The target is a bacterial protein containing a DUF1579 domain. The site combines β-strands with neighboring loops and is rich in methionine and proline, with some acidic side chains among them. The binder is a helical miniprotein of 87 residues.

Target sequence: MHEETGKEHQWLQGLVGNWSFEGECIMGPDQPPSRMSGAETVRALGDRWVICESTTPMPEMGTATNLLSLGFDPAKGKFVGTFMSSAMNALWVYEGTLDAGGTVLTLDTEGPSMTGEGRARYQDIIELKPSGERGFSSRIEMPDGQWVTFMTSTYVKKA

Starting binder: SVEELFERLEGFPGMIRRLSVLMYFAMKAVDPDISDEEIRRRIYRFLKDQFANITDELADLIIEAAFEQAKGRGDDYKDQLRKLAEQ

Here is the predicted structure of the unmutated complex.
Amino acid sequence: MHEETGKEHQWLQGLVGNWSFEGECIMGPDQPPSRMSGAETVRALGDRWVICESTTPMPEMGTATNLLSLGFDPAKGKFVGTFMSSAMNALWVYEGTLDAGGTVLTLDTEGPSMTGEGRARYQDIIELKPSGERGFSSRIEMPDGQWVTFMTSTYVKKA
Amino acid sequence: SVEELFERLEGFPGMIRRLSVLMYFAMKAVDPDISDEEIRRRIYRFLKDQFANITDELADLIIEAAFEQAKGRGDDYKDQLRKLAEQ
């Protein structure tokens, strides 16, 4: 009766596995990118949710442990989730949409504005490629309405 | 040195530095008369509010590096914000 999962729930299950990642922040055309790396384990929580746990070594700041939950709420027609990190104080709460091609999940959330006052829109973007690799990026909407990416990562499944 | 500063800010602190540079230009674009002292205060508050266990020394390094990077880019703040958006 209500035991069926939809294509969105099935899409999330494609994230399940053990991953290594390499990320970078572009610092400008005249500067080398700042690099980071880490590992992530994604496990199913039933057939409707995934839980993504990752670690990132952070020189001068210790090691971050991060937890991302993702699901899909059919009543809303939206992906939903949360993010928390041992390196951050805030709870981030997502709503998201998958593109028509079924490849790119855009997760919308809010956080501090780059002006230091008020709130702004942030997006975390997950691309699950047919190759089995996955892309990740984070961007923020600036006061003039432009989106600025401040981090990208590539995830590769471990053997 | 600037190189020494950037070496200390590799990885996750580098992302925080990029955010701090974005803050500099966002504030200047909205209020071109904002003082450097007020920008520093707002970035410092952002860093301490958002990131667990960031030390005063590390926060100061991030702010110093962000100002060094921002000052080298020139004074057309809206153009610089657009260029950062294109990266």
């Amino acid at each position: 009766m209500h035991e069926e999962t939809g294509k969105e729930h099935q899409w999330l299950q494609g994230l399940v596995g053990n991953w290594s990642f390499e990320g970078e922040c572009i610092m400008g055309p005249d500067q080398p990118p700042s690099r980071m790396s880490g590992a992530e384990t994604v496990r199913a929580l039933g057939d409707r949710w995934v839980i993504c746990e990752s670690t990132t070594p952070m020189p001068e700041m210790g090691t971050a442990t991060n937890l991302l939950s993702l699901g899909f709420d059919p009543a809303k027609g939206k992906f939903v989730g949360t993010f928390m990190s041992s390196a951050m104080n805030a709870l981030w709460v997502y709503e998201g949409t998958l593109d028509a091609g079924g490849t790119v999940l855009t997760l919308d959330t809010e956080g501090p504005s780059m002006t230091g006052e008020g709130r702004a829109r942030y997006q975390d973007i997950i691309e699950l490629k047919p190759s089995g690799e996955r892309g990740f990026s984070s961007r923020i909407e600036m006061p003039d309405g432009q989106w600025v990416t401040f981090m990208t990562s590539t995830y590769v499944k471990k053997a | 040195s600037v190189e020494e500063l950037f070496e200390r800010l590799e990885g996750f602190p580098g992302m925080i530095r990029r955010l701090s540079v974005l803050m500099y230009f966002a504030m200047k674009a909205v209020d071109p008369d904002i003082s450097d002292e007020e920008i520093r205060r707002r970035i410092y508050r952002f860093l301490k509010d958002q990131f667990a266990n960031i030390t005063d020394e590390l926060a100061d390094l991030i702010i110093e590096a962000a100002f060094e990077q921002a000052k080298g880019r020139g004074d057309d703040y809206k153009d610089q914000l657009r260029k950062l958006a294109e990266q």

All structures and binding changes here are computed predictions, and none is confirmed by measurement. Substitutions are always in the binder, and each round builds on the current lead, initially the starting design.

## Round 1

The substitutions are P to I at position 13, R to H at 42 and L to Y at 58. P13 touches target M61, and L58 touches target E60 and M61. R42 forms a salt bridge with target E117 and a hydrogen bond to the T115 backbone.

The complex is predicted to form about as readily. I13 and Y58 keep target M61, while H42 bonds to the G116 backbone instead. The salt bridge appears dispensable in this combination.

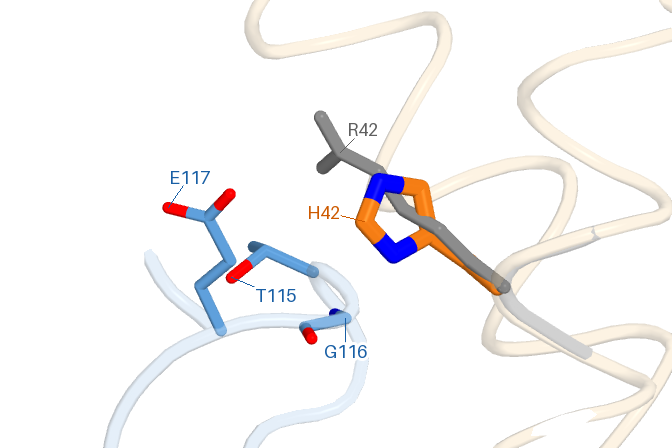
R to H at position 42 near target T115, G116 and E117, with the old side chain gray, the new one orange and target residues blue. Throughout, dashed lines are the polar contacts of just the one model drawn; the text counts only contacts that most of the models share.

## Round 2

F to V at position 12 replaces a loop residue lying against target M58, M61 and M88.

Predicted recognition of the target improves, and this variant becomes the current lead. V12 sits against target E60, binder P13 reaches M58, and binder G11 moves its backbone hydrogen bonding from S34 and R35 to E60. The smaller, branched side chain probably lets the loop settle differently. Binder R8 loses its salt bridge to target E60.

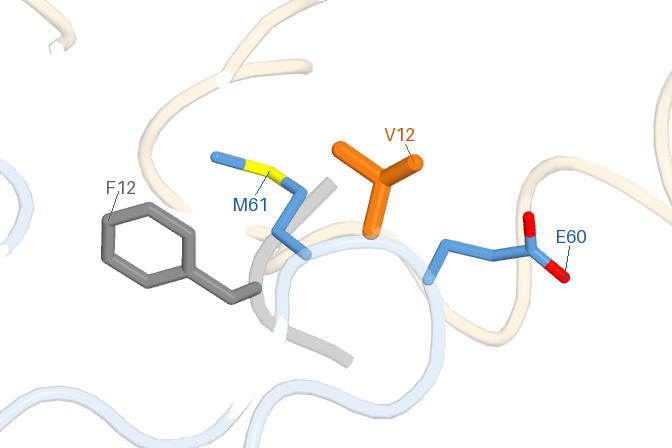
F to V at position 12 near target E60 and M61, with the old binder overlaid on the new pose.

## Round 3

L to I at position 81 alters a helix 5 residue touching target M142.

The modeled interaction is essentially preserved. I81 keeps target M142 and adds Q146, so either hydrophobic shape seems to fit.

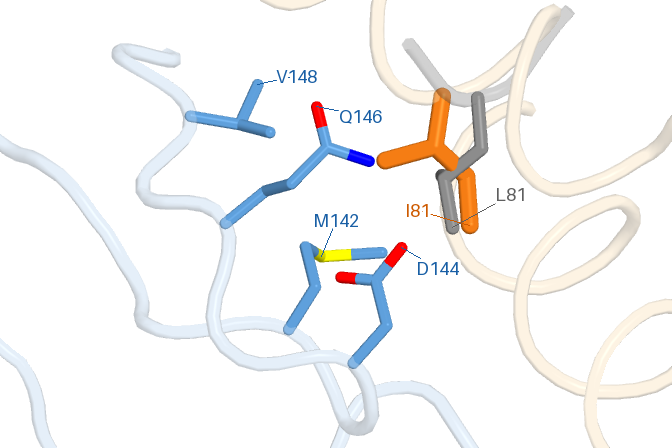
L to I at position 81 near target M142, D144, Q146 and V148.

## Round 4

M to V at position 15 shortens a helix 2 side chain resting on target F150.

Computed binding strength seems level with the current lead. Valine still reaches the ring, suggesting that methionine's length is unnecessary.

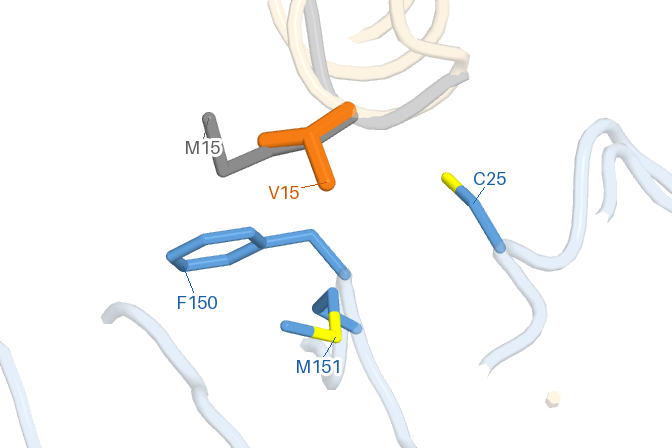
M to V at position 15 near target C25, F150 and M151.

## Round 5

R to M at position 73 removes a helix 4 charge beside target P29.

The model suggests little change in binding. M73 has no lasting target contact, and binder R8 regains its bridge to target E60. Either both changes matter little or they cancel.

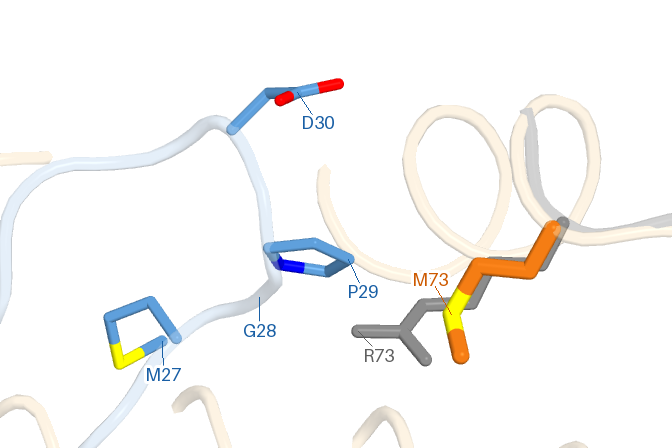
R to M at position 73 near target M27, G28, P29 and D30.

## Round 6

R to E at position 82 reverses a charge that only grazes target Q146.

The binder is expected to bind much as before. E82 is just as peripheral, which probably explains the tolerance.

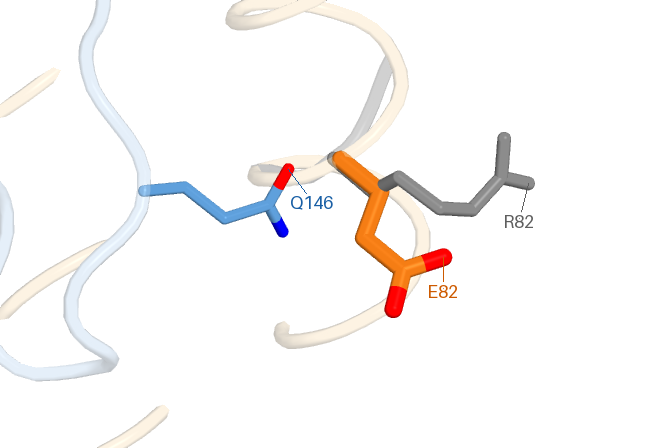
R to E at position 82 near target Q146.

## Round 7

This round combines R to E at position 8, L to R at 22 and D to N at 49. R8 brushes target E60, L22 nestles against target M114 and V148, and D49 makes a backbone hydrogen bond to target N89.

The complex is predicted to form far less readily. N49 keeps its bond, but E8 loses contact, R22 turns toward target M27 and M142, and the binder shifts. A charge on that hydrophobic patch is a plausible cause, though it is not tested alone.

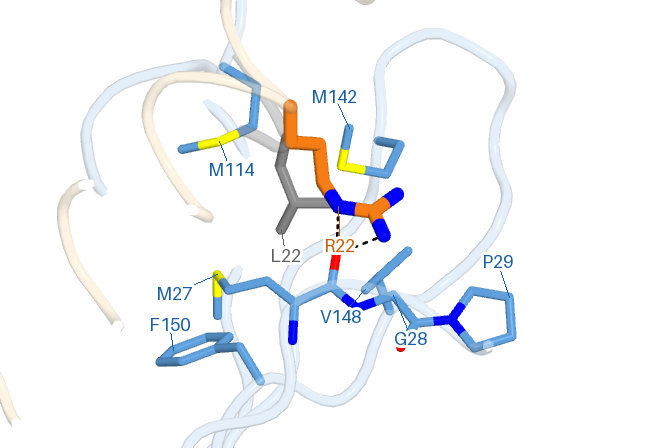
L to R at position 22 near target M27, M114, M142, V148 and F150.

## Round 8

Next come L to W at position 19, M to L at 23 and R to F at 73. On the target, L19 touches M114 and F150, M23 touches M114, and R73 touches P29.

Predicted recognition is much poorer than in the current lead. All those contacts survive, with W19 adding target M88 and Y122 and F73 adding G28, while binder R42 and I54 lose some packing. Tryptophan may crowd the interface, but the contacts give no clear explanation.

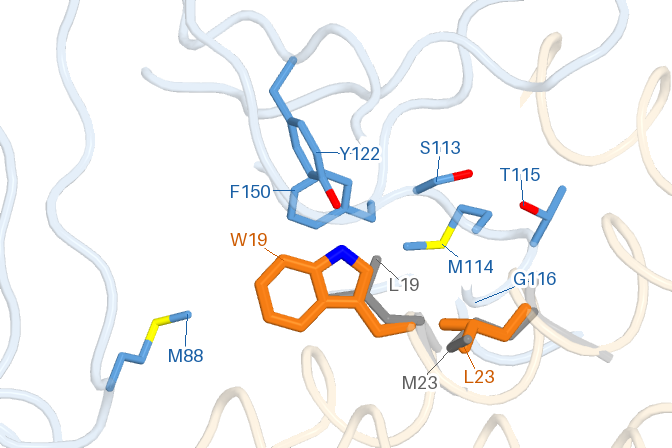
L to W at position 19 and M to L at 23 near target M88, M114, Y122 and F150.

## Round 9

The substitutions are F to Y at position 6, A to L at 29 and Q to E at 69. F6 and A29 have no persistent target contact, and Q69 hydrogen-bonds to the backbone of target M27.

The modeled interaction is strengthened, so all three carry forward into the current lead. Y6 bonds to the backbone of target D30, presumably through its hydroxyl, and lies on P32. L29 reaches target D144, and E69 rests against target M27, G28 and Q31. Binder R8 also bridges to target E60 again. Wider coverage of the loops may explain the gain, but no single substitution can be credited.

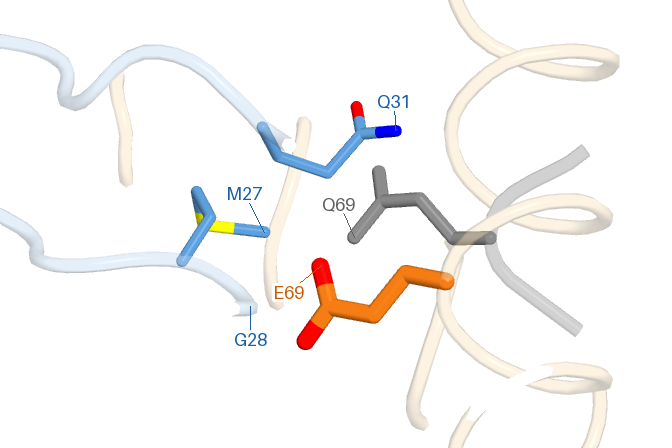
Q to E at position 69 near target M27, G28 and Q31.

## Round 10

V to A at position 12 trims a residue that now touches target E60 and makes a backbone hydrogen bond to S34.

Computed binding strength is lower than for the current lead. A12 moves to target M58, binder G11 returns to S34 and R35, and helix 1 loses contacts with target D30 and P32. Since phenylalanine also trails valine, an intermediate size may position this loop best.

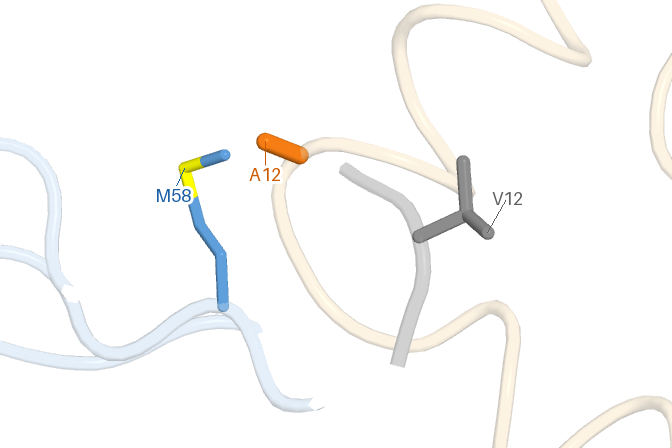
V to A at position 12 near target M58, with the old binder overlaid on the new pose.

## Round 11

K to R at position 78 changes a residue whose backbone bonds to target Q146.

The model suggests binding is about unchanged. R78 keeps that bond and adds a salt bridge to target D144, perhaps too exposed to water to contribute much.

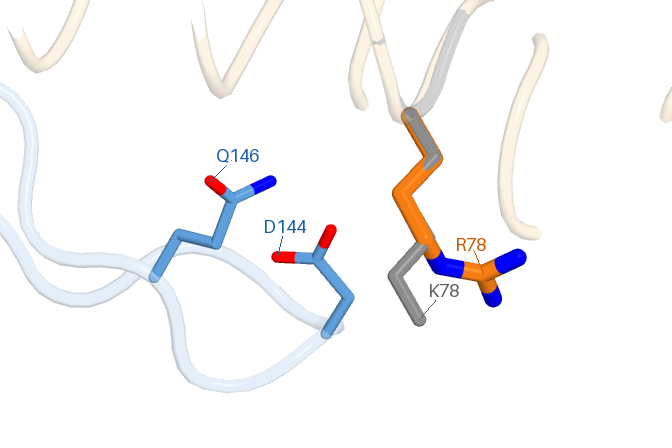
K to R at position 78 near target D144 and Q146.

## Round 12

This round makes R to H at position 8, R to V at 18 and N to W at 53. R8 pairs with target E60. R18 lies along target C25 and F150 and bonds to the I26 backbone, while N53 bonds to the backbone of target M61.

The binder is expected to bind less avidly. H8 loses contact, V18 keeps hydrophobic packing but cannot make the side-chain hydrogen bond, and W53 spreads over target M58, E60, M61 and A87. The lost polar contacts may outweigh the added surface.

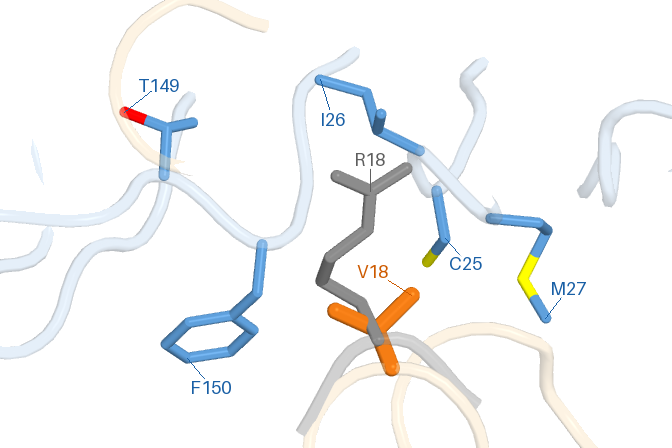
R to V at position 18 near target C25, I26, M27, T149 and F150.

## Round 13

Here we have Y to R at position 6, E to K at 10 and L to M at 29. Y6 bonds to the backbone of target D30, both Y6 and E10 touch target P32, and L29 touches target D144.

The complex is predicted to form about as readily as with the current lead. The new residues keep these contacts, and M29 adds target P143. Reach and hydrogen bonding seem to matter more here than charge.

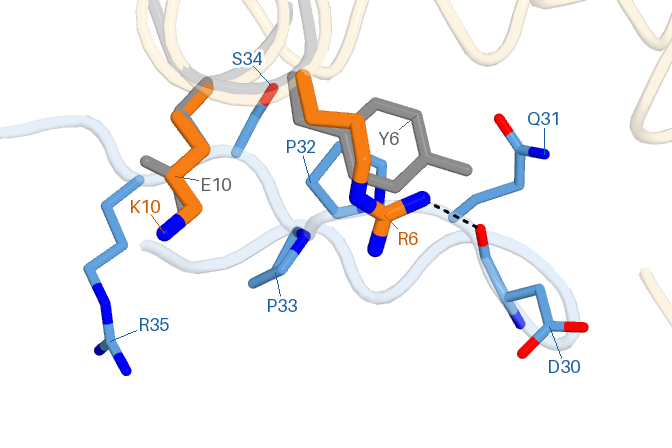
E to K at position 10 and Y to R at 6 near target D30, Q31, P32 and P33.

## Round 14

The substitutions are V to E at position 12, L to V at 58 and K to L at 78. On the target, V12 engages S34 and E60, L58 touches E60 and M61, and K78 bonds to Q146.

Predicted recognition is poorer. E12 and V58 both lose contact, L78 moves to target M142, and binder Y6 lets go. Repulsion from target E60 or the shorter reach at 58 could be responsible.

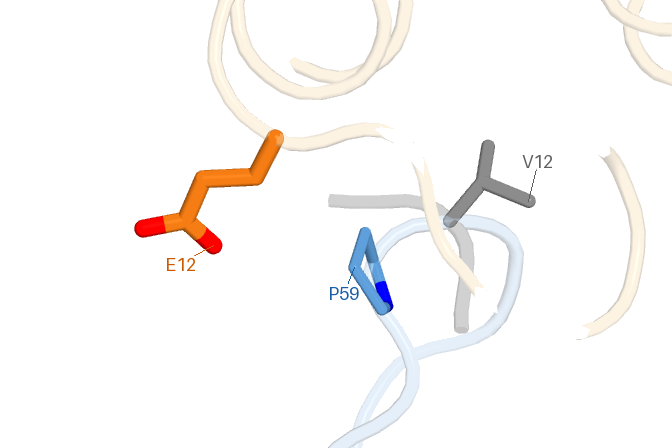
V to E at position 12 near target P59, with the old binder overlaid on the new pose.

## Round 15

This round combines L to I at position 19, F to W at 46 and R to S at 82. L19 touches target M114 and F150, F46 covers target P112 and M114, and R82 skims target Q146.

The modeled interaction is undermined. I19 keeps both partners and S82 bonds to target Q146, but W46 loses M114 and helix 1 loses hydrogen bonds. Altered packing around target M114 is one possible cause.

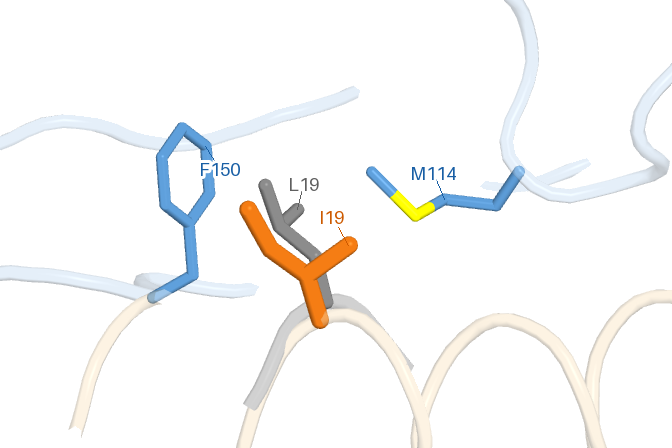
L to I at position 19 near target M114 and F150.

## Round 16

The substitutions are M to Y at position 15, A to V at 52 and L to I at 81. M15 touches target F150 and M151, A52 pairs backbone to backbone with target A87, and L81 touches target M142.

Computed binding strength stays roughly level. The old contacts remain, Y15 and V52 also reach target M88, and I81 adds Q146. These positions seem to have spare room that filling does little to reward.

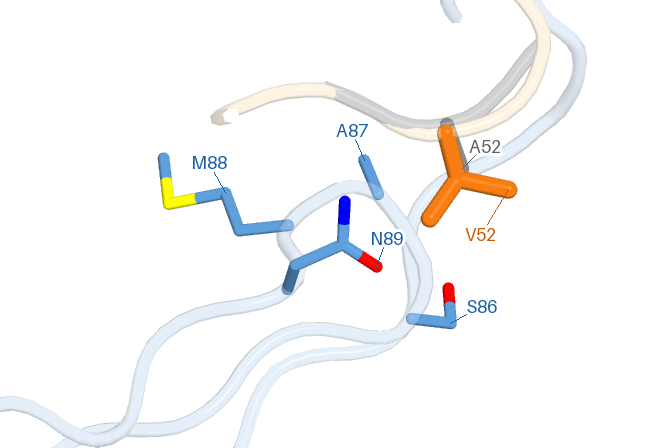
A to V at position 52 near target S86, A87, M88 and N89.

## What the target wants

The best design overall comes from round 9 and is predicted to bind better than the start. It carries F to Y at position 6, F to V at 12, A to L at 29 and Q to E at 69.

Final binder: SVEELYERLEGVPGMIRRLSVLMYFAMKLVDPDISDEEIRRRIYRFLKDQFANITDELADLIIEAAFEEAKGRGDDYKDQLRKLAEQ

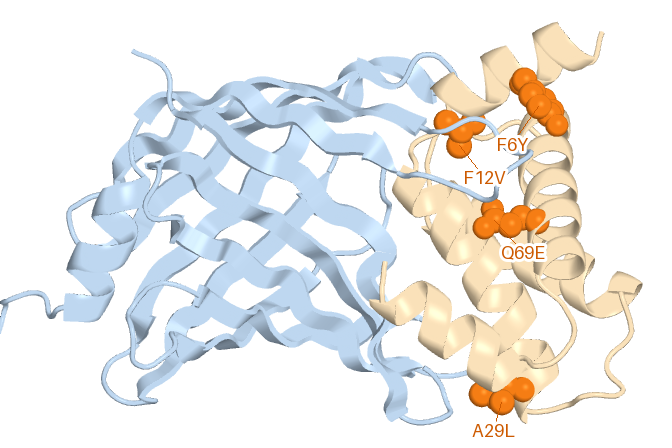
The final complex, with the target pale blue, the binder pale orange and side chains differing from the start as orange spheres.

The predictions favor a hydrophobic core of binder L19, L22, M23 and F46 around target M114, extending to F150, V148 and P112. Binder residues 49, 50 and 52 add backbone hydrogen bonds to target N89 and A87. Position 12 has the clearest preference, with valine ahead of both phenylalanine and alanine.

On less direct evidence, they favor a long hydrogen-bond donor at binder position 6 for target D30, arginine at 18 for the I26 backbone, and enough hydrophobic reach at 58 to meet M61. Positions 15 and 81 tolerate the alternative hydrophobic shapes tried.

They argue against charge at 12 or 22, tryptophan at 19 or 46, and replacing R8, although each warning comes from combined substitutions. Extra contacts or peripheral salt bridges do not reliably improve predicted binding.